# What Makes a Binder Better Against a PfkB Family Carbohydrate Kinase?

The target is a PfkB family carbohydrate kinase from Gammaproteobacteria, and the binder is a small single-chain protein.

Target sequence: MTIAVIGSNMVDLITYTNSLPKAGETLEAPDFAIGCGGKGANQAVAAAKMGGRVMMVSKVGDDLFAPNTVANLQQQGVDTRFVTTAAGTSSGVAPIFVDDQSQNRILIIKGANQQLKPADIAAAAAALKSRSLIILPLEIPLETVYYAIDFARQ

Starting binder, the first current lead: SDFSEDLIISAEDGFSLEDIDFRKLNEGSITDVVLEDNVLRVEFDNGATLKIQLSEDAKVRFDDNVTSVVDGDDVLIFFES

Folding the sequences together gives this model.
């Protein structure tokens, strides 16, 4: 079984804190981490870790974060030939605040994921048609989702 | 055929590929996709079966060898060989 994921790639910016500052307040937080996220990338990595043969179609920014997000996929054996760059655009970013009860507060900045377009699906067409399963977790433009569904039915 | 193992996943909390053990599916090709109630059953030529519990609001369409599923925020497209 061969899988394609058409979806988002995100950088998680994780701050550990028991409270958020009020207006004008400065608080010290004990720790910070950078992780790789995005519903699409998480699905691709998860499938690869479970032994899946996975390719991904995604869009990353031309920023300092993009190389690490692509490396995360490649380290798991995900085929990244169709992970392309949106020029002049930052990668998708998720600031995450985690309290001491492991409760999360999350912001989503879609960034380059909003630049994943029908043309990117068309460029990957031959590779996509050879798959047993295509999965599209939403966090990409609906126009591109509808195009991919239409493409698959032909 | 040999029933090696049924794989059951639920889409009610969002579909996740982490619930699938692909090591059993990698050597097979999809031969049939059947919807029974809200359970999508994907059958492979090696005797493996993948079962997906869909939500009550899921939409499934069969077009020849292509099955497309829209369930909440997930789209799945299966290709029979």
């Amino acid at each position: 079984m061969t899988i394609a994921v058409i979806g988002s790639n995100m950088v998680d910016l994780i701050t550990y804190t028991n409270s958020l500052p009020k207006a004008g307040e400065t608080l010290e937080a004990p720790d910070f981490a950078i992780g790789c996220g995005g519903k699409g990338a998480n699905q691709a990595v998860a499938a690869a870790k479970m032994g899946g043969r996975v390719m991904m179609v995604s869009k990353v920014g031309d920023d300092l974060f993009a190389p690490n997000t692509v490396a995360n996929l490649q380290q798991q054996g995900v085929d990244t030939r169709f992970v392309t760059t949106a020029a002049g655009t930052s990668s998708g970013v998720a600031p995450i605040f985690v309290d001491d009860q492991s409760q999360n507060r999350i912001l989503i900045i879609k960034g380059a994921n909003q630049q994943l377009k029908p043309a990117d699906i068309a460029a990957a067409a031959a590779a996509l048609k050879s798959r047993s399963l295509i999965i599209l977790p939403l966090e990409i433009p609906l126009e591109t989702v509808y195009y991919a569904i239409d493409f698959a039915r032909q | 055929s040999d029933f090696s193992e049924d794989l059951i996943i639920s889409a009610e909390d969002g579909f996740s590929l982490e619930d699938i053990d692909f090591r059993k599916l990698n050597e097979g090709s999809i031969t049939d996709v059947v919807l029974e109630d809200n359970v999508l059953r994907v059958e492979f030529d090696n005797g493996a079966t993948l079962k997906i519990q869909l939500s009550e609001d899921a939409k499934v369409r069969f077009d020849d060898n292509v099955t497309s599923v829209v369930d909440g925020d997930d789209v799945l497209i299966f290709f029979e060989s």

The structures and binding effects here are all computed, not measured, and any of them could be mistaken.

## 1. F22L/L76D

Is the F22L/L76D mutant a stronger binder? No, it is predicted to be much weaker, and the starting design remains the current lead. In the lead, the binder's Phe22, on helix 1, fills a patch made by the target's Met1, Ile3, Ala47, Met50, Gly51 and Gly52. Leu76, on strand 7, only grazes the target's Leu133 and Ile134. With both mutations, the model finds no placement it trusts, so there are no new contacts to read. Leucine is smaller than phenylalanine, and aspartate brings a charge towards greasy residues; either could plausibly hurt, and this pair cannot say which does.

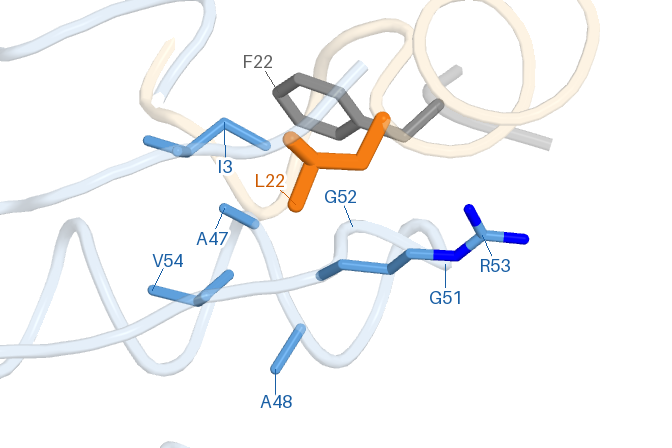
The F22L mutation laid onto the earlier design's pose, with the old side chain in gray, the new one in orange and target residues including Ala47, Gly51 and Gly52 in blue. In every panel, a dashed line is a polar contact in that particular model; the discussion ignores those that don't recur across predictions.

## 2. V66A/F78Y

If we swap in the V66A/F78Y mutant, does the binder hold onto the target any differently? Yes, it is predicted to lose much of its hold, so the lead stays. The binder's Val66, on strand 6, lightly touches the target's Ala152, while Phe78, on strand 7, rests on the target's Leu133. Again the mutant has no reliably modelled pose. Tyrosine adds a polar hydroxyl, which may sit poorly beside a leucine, but alanine also shrinks the other contact, so the blame remains shared.

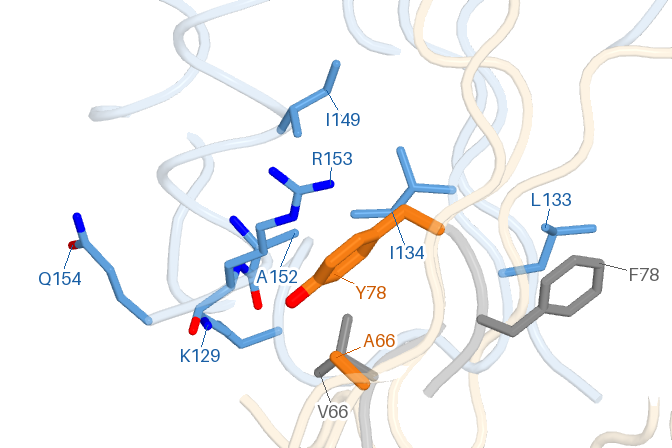
The F78Y and V66A mutations laid onto the earlier design's pose, near the target's Leu133, Ala152 and Arg153.

## 3. G28T/D74E

Does G28T/D74E favour or disfavour binding to the target? It strongly disfavours it, according to the prediction, and the lead is unchanged. The binder's Gly28, in the loop after helix 1, just brushes the target's Met1. Asp74, on strand 7, forms a salt bridge with the target's Lys39. Glutamate keeps the negative charge, so charge alone does not account for the drop. Both new side chains are larger, which may be a problem at either site, but the mutant's pose is too uncertain to show where.

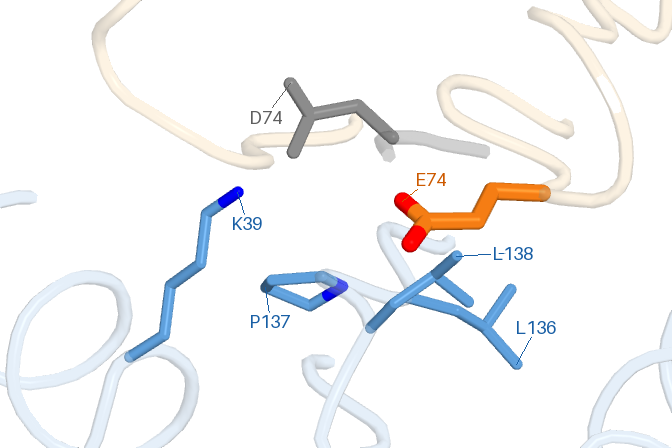
The D74E mutation laid onto the earlier design's pose, near the target's Lys39 and Leu138.

## 4. F15V/F78I

Set the F15V/F78I mutant beside the current lead: which is predicted to bind the target more tightly? The lead is, by a wide margin, and it keeps its place. The binder's Phe15, in a loop, packs against the target's Ile135, and its backbone hydrogen-bonds to the target's Gln43. Valine at 15 holds neither contact steadily. At position 78, isoleucine still packs on the target's Leu133, as phenylalanine did. The visible loss is therefore at position 15, where a smaller side chain may cover too little, though the two mutations were not separated.

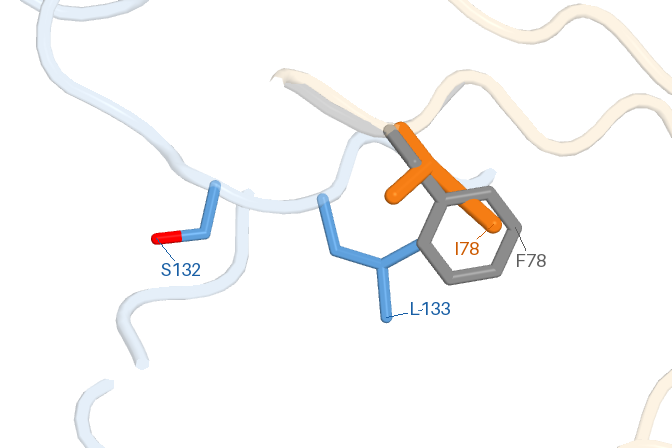
The F78I mutation beside the target's Ser132 and Leu133.

## 5. I20L/L25I

Is the I20L/L25I mutant expected to bind the target less well than the current lead? Yes, the prediction is for much weaker binding, and the lead stands. The binder's Ile20, in the loop before helix 1, lightly touches the target's Met50, and leucine loses even that. Leu25, on the helix, packs on the target's Met1 and shares a backbone hydrogen bond with it; isoleucine keeps both. These are swaps between side chains of the same size and greasiness, and the contacts do not explain so large a predicted drop.

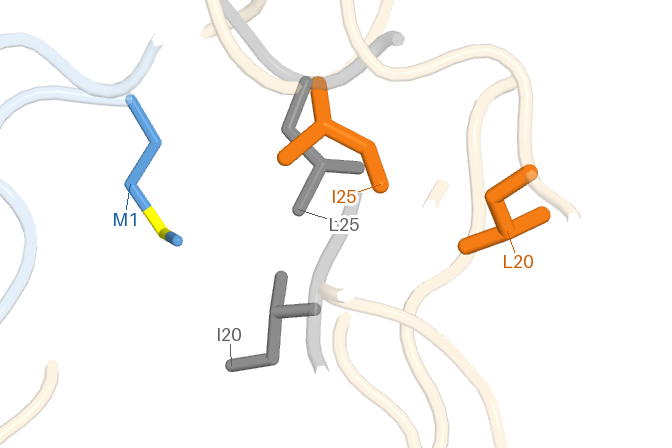
The L25I and I20L mutations, with the target's Met1.

## 6. S68T/F79K

What is the likely effect of S68T/F79K? Likely a gain in predicted binding, and this mutant becomes the current lead. The binder's Ser68, on strand 6, hydrogen-bonds to the target's Arg153, whereas threonine only skims it. At the end of strand 7, Phe79 packs on the target's Ile134 and Ala152. Lysine gives up that packing but keeps the backbone hydrogen bond with the target's Ser132. Elsewhere, the binder's Val66 now packs on the target's Arg153, while Arg61 no longer does. Direct contacts shrink at both mutated sites, so the modelled interface does not readily explain the gain.

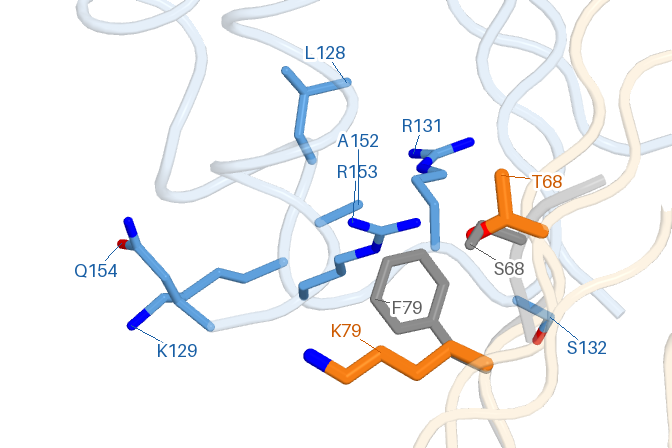
The F79K and S68T mutations, near the target's Ser132, Ala152 and Arg153.

## 7. F3Y/E18A/E27D

Is the F3Y/E18A/E27D mutant a stronger binder? Yes, it is predicted to be stronger, and it takes over as the current lead. None of the three sites, all in loops, does much at the interface. The binder's residue 3 touches nothing on the target before or after. Glu18 grazes the target's Met50, and alanine grazes Ala46 as well. Glu27 skims Met1, and aspartate loses that touch. The clearer change lies elsewhere: the backbones of the binder's Phe15 and Leu17 now hydrogen-bond to the target's Gln43, and Phe15 packs on Ile135. Which mutation helps, if any does so alone, cannot be told.

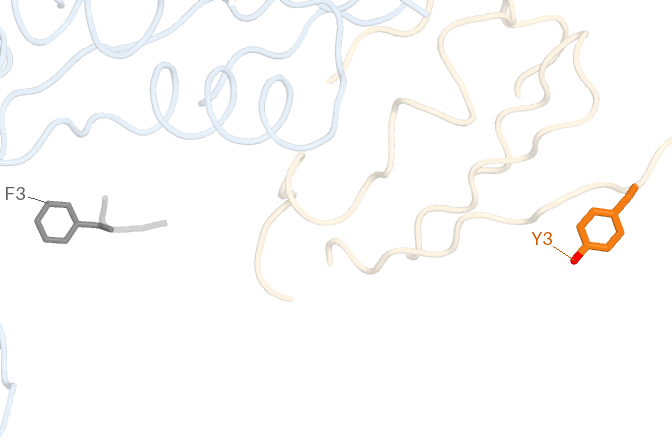
The F3Y mutation, with the old binder laid onto the new pose and no target residue close enough to be drawn.

## 8. I20F/V75D

If we swap in the I20F/V75D mutant, does the binder hold on any differently? Yes, it is expected to lose hold badly, and the lead is kept. The binder's Val75, on strand 7, packs on the target's Leu136 and Ile149. Aspartate keeps the backbone hydrogen bond with Leu136 but loses Ile149, perhaps because a charged side chain suits that greasy neighbour poorly. Phenylalanine at 20 finds no steady contact, where isoleucine had grazed Met50, and the binder's Leu17 lets go of the target's Gln43 and Ile135. Either mutation may contribute.

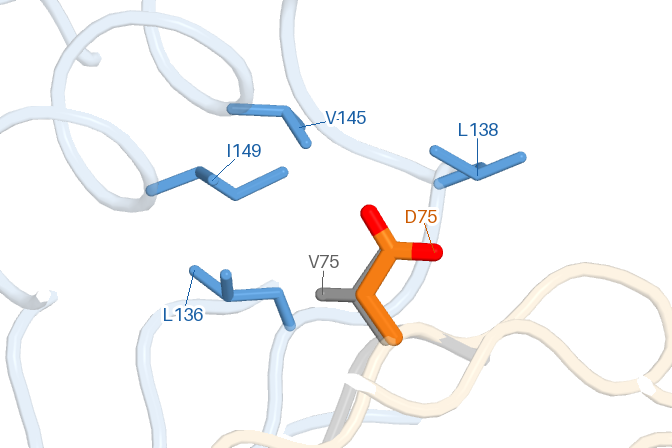
The V75D mutation, near the target's Leu136, Leu138, Val145 and Ile149.

## 9. S16D/I77V

Does S16D/I77V favour or disfavour binding? It is predicted to disfavour it, by a clear but not extreme margin, so the lead holds. The binder's Ser16, in a loop, grazes the target's Gln43, and aspartate does the same. Ile77, on strand 7, packs on the target's Ile134, Ile149 and Ala152; valine packs only on Ala152, though the backbone hydrogen bond with Ile134 survives. Valine is smaller, so lost packing is a reasonable suspect.

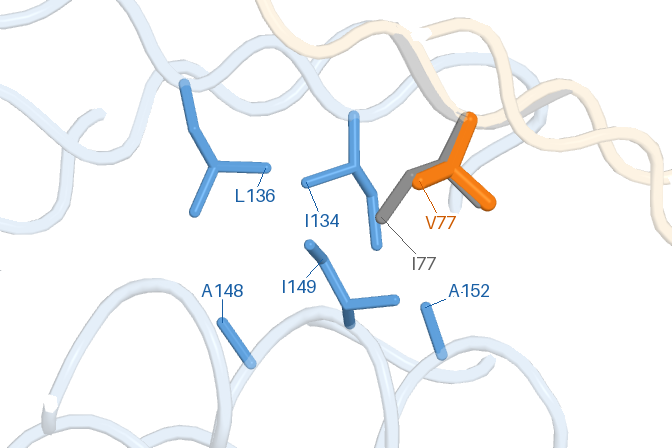
The I77V mutation, near the target's Ile134, Ile149 and Ala152.

## 10. D21E/F78Q/K79R

Between the D21E/F78Q/K79R mutant and the current lead, which is predicted to bind the target more tightly? The lead, by a large margin, and it carries on. The binder's Asp21, in the loop before helix 1, barely reaches the target's Met50. Phe78 packs on Leu133, and the side chain of Lys79 hydrogen-bonds to the backbone of the target's Lys129. No dependable pose emerges for the mutant. Glutamine is polar where phenylalanine meets a leucine, which may matter, but three mutations arrive together.

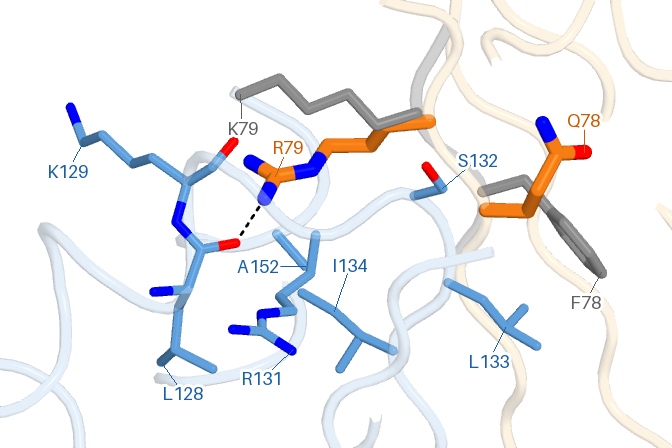
The K79R and F78Q mutations, near the target's Lys129, Ser132 and Leu133.

## 11. N26E/F44R/D73M

Is the N26E/F44R/D73M mutant expected to bind less well than the current lead? Yes, far weaker binding is predicted, and the lead remains. On helix 1, the side chain of the binder's Asn26 hydrogen-bonds to the backbone of the target's Gly51, and the residue also contacts Arg53. Glutamate keeps only the backbone hydrogen bond with Met1. Arginine at 44, on strand 3, still packs on Met1 as phenylalanine did, and methionine at 73, in a loop, gains packing on Leu138. The backbones of the binder's Phe15 and Leu17 also lose their hydrogen bonds to Gln43. The loss at Asn26 is a likely contributor, not a proven one.

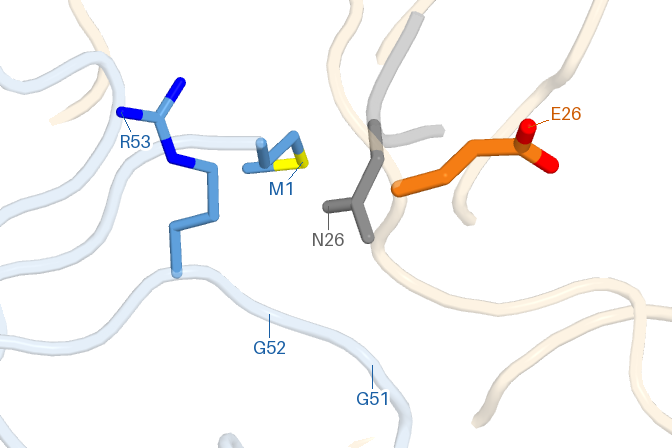
The N26E mutation, near the target's Met1, Gly51 and Arg53.

## 12. D74Q/K79H

What is the likely effect of D74Q/K79H? Likely no real change in predicted binding, so the current lead is retained. On strand 7, the binder's Asp74 gives up its salt bridge with the target's Lys39, and glutamine hydrogen-bonds to Gln43 instead. The neighbouring Asp73 picks up Lys39. Histidine at 79 trades lysine's hydrogen bond to the backbone of Lys129 for others to the backbones of Arg131 and Ala152, and packs on Ile134. The contacts lost appear to be offset by new ones, which fits a predicted draw.

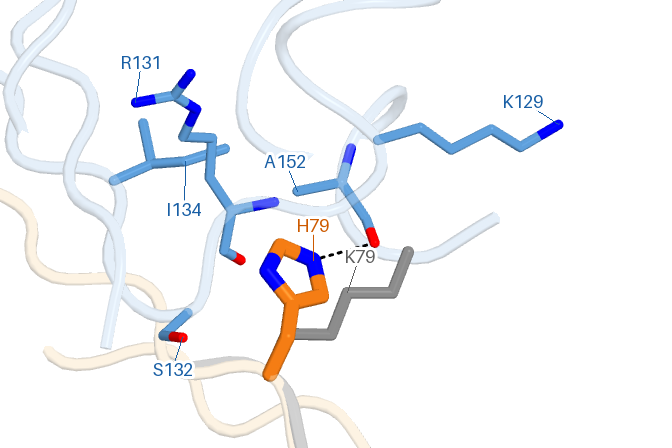
The K79H mutation, near the target's Lys129, Arg131, Ile134 and Ala152.

## 13. A18S/N26D

Is the A18S/N26D mutant a stronger binder? No, it is predicted to be a much weaker one, and the lead stays put. Serine at 18 still touches the target's Met50 lightly, but no longer Ala46. Aspartate at 26 gains a salt bridge with the target's Arg53, yet loses the side-chain hydrogen bond to the backbone of Gly51. The backbones of the binder's Phe15 and Leu17 also lose Gln43. An added charge pair apparently does not make up for what goes missing, though the serine may play some part.

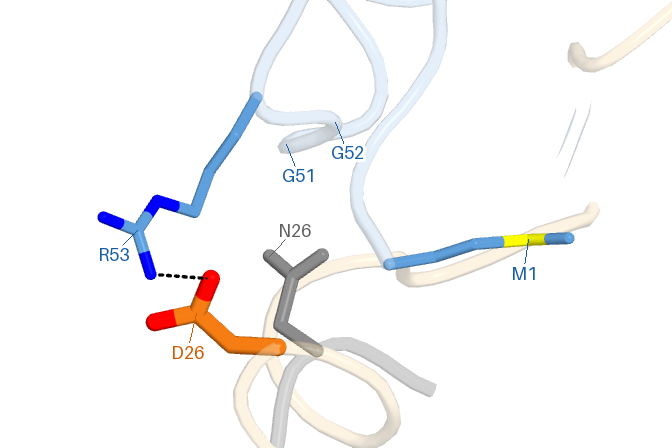
The N26D mutation, near the target's Met1, Gly51, Gly52 and Arg53.

## 14. D27I/D73I

If we swap in the D27I/D73I mutant, does the binder hold on any differently? Yes, it is predicted to lose hold heavily, and the lead is unchanged. The binder's residue 27 has no steady target contact either way. Isoleucine at 73 keeps the backbone hydrogen bond with the target's Leu138 and even packs on Lys39. The damage appears on helix 1, where the binder's Leu25 and Asn26 lose their backbone hydrogen bonds with Met1. Why these mutations would cause that, the contacts do not reveal.

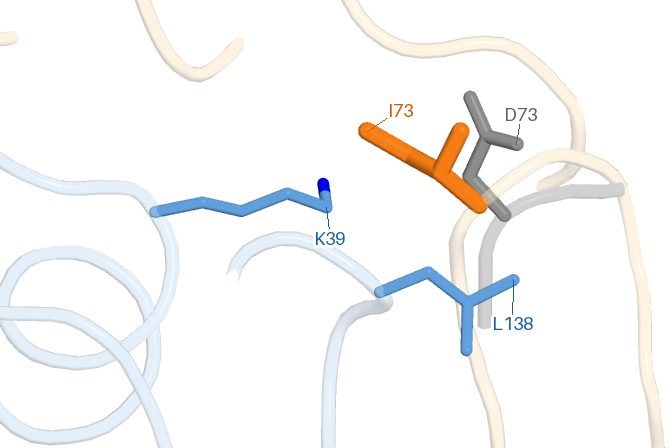
The D73I mutation, near the target's Lys39 and Leu138.

## 15. F22M/D73A

Does F22M/D73A favour or disfavour binding? It is predicted to disfavour it, plainly though not drastically, and the lead survives. Methionine at 22 keeps most of phenylalanine's packing and the backbone hydrogen bond with the target's Met50, but loses Ala47. Alanine at 73 keeps the backbone hydrogen bond with Leu138. The binder's Leu17 also lets go of Gln43 and Ile135. Methionine is greasy but lacks the aromatic ring, which may leave this patch less well filled.

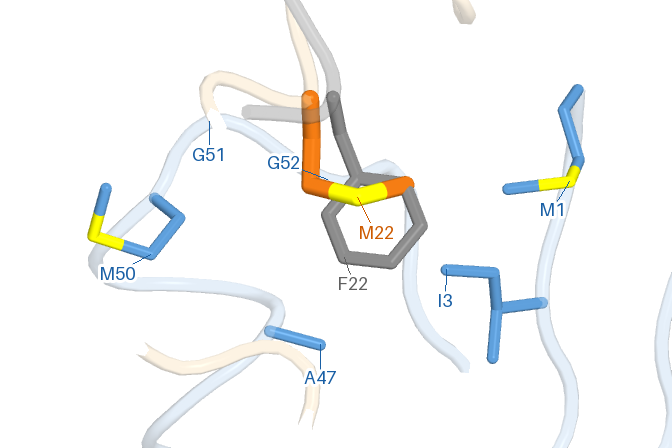
The F22M mutation, near the target's Met1, Ile3, Ala47 and Met50.

## 16. R23E/N26D

Between the R23E/N26D mutant and the current lead, which is predicted to bind more tightly? The lead, by a wide margin, and it goes forward again. The binder's Arg23, on helix 1, packs on the target's Gly51; glutamate swaps that for a backbone hydrogen bond with Met50. Aspartate at 26 now only skims Met1 and Arg53, with no salt bridge this time, and the hydrogen bond to Gly51 is gone again. That repeated loss is suggestive, but Arg23 changed too.

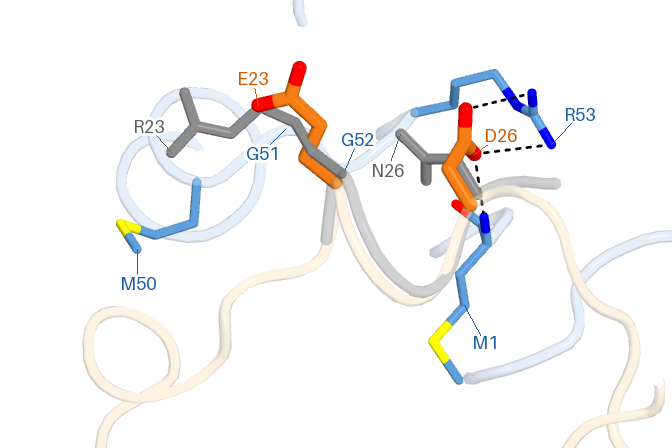
The N26D and R23E mutations, near the target's Met1, Met50, Gly51 and Arg53.

## 17. S16D/L76I

Is the S16D/L76I mutant expected to bind less well than the current lead? No; better binding is predicted, and the mutant becomes the lead. Aspartate at 16 grazes the target's Gln43 just as serine did. Isoleucine at 76, on strand 7, extends leucine's light touch on Leu133 and Ile134 to Ile135. The binder's Phe22 gains packing on Leu133, while Leu25 and Gly28 lose backbone hydrogen bonds with Met1. With contacts both gained and lost, the model does not settle where the improvement comes from.

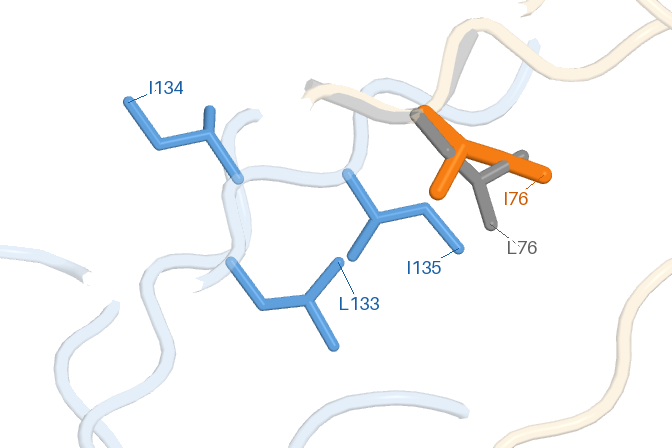
The L76I mutation, near the target's Leu133, Ile134 and Ile135.

## The design that comes out ahead

This last mutant is the overall best, predicted to bind far better than the starting design. It carries F3Y, S16D, E18A, E27D, S68T, L76I and F79K.

Final binder: SDYSEDLIISAEDGFDLADIDFRKLNDGSITDVVLEDNVLRVEFDNGATLKIQLSEDAKVRFDDNVTTVVDGDDVIIFKES

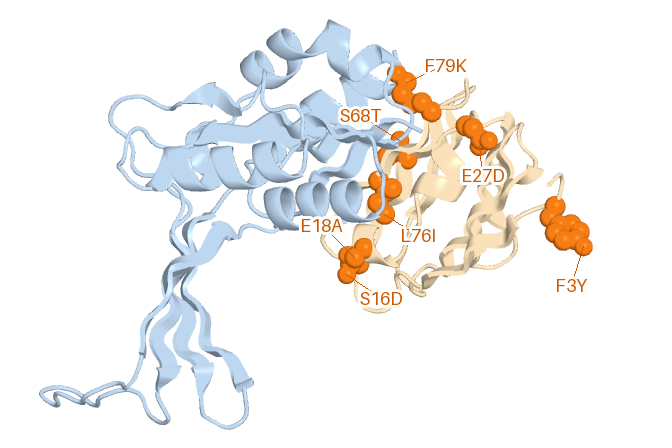
The whole final complex, with the target in pale blue, the binder in pale orange and the side chains that differ from the start as orange spheres.

## What does this target want from a binder?

The predictions favour a large aromatic at binder position 22, set against the target's Met1, Ile3, Ala47 and Met50: leucine and methionine both appear in mutants predicted to be weaker. They also favour phenylalanine at 15, over Ile135, and asparagine at 26, whose side chain reaches the backbone of Gly51. Acidic replacements at 26 lose that contact every time, even when one gains a salt bridge, though always alongside other mutations.

Along strand 7, the binder's backbone pairs with the target's strand from Ser132 to Leu138, and greasy side chains suit positions 75 and 77. A charge at 75 or a trimmed side chain at 77 looks unwise. Phenylalanine is the safest choice at 78, since tyrosine, isoleucine and glutamine all occur in mutants predicted to be much weaker, though none was tried alone. Position 79 accepts some polar side chains: lysine arrives with a predicted gain and histidine roughly matches it, while arginine's case is clouded by its companions.

Position 74 seems to tolerate glutamine when neighbouring contacts compensate, whereas glutamate appears only in a mutant predicted to be much weaker. At 73, the backbone contact persists through every replacement, yet none comes with a predicted gain, so aspartate remains the cautious choice. Finally, some predicted gains come with little change in direct contact, a reminder that counting on visible contacts alone can mislead.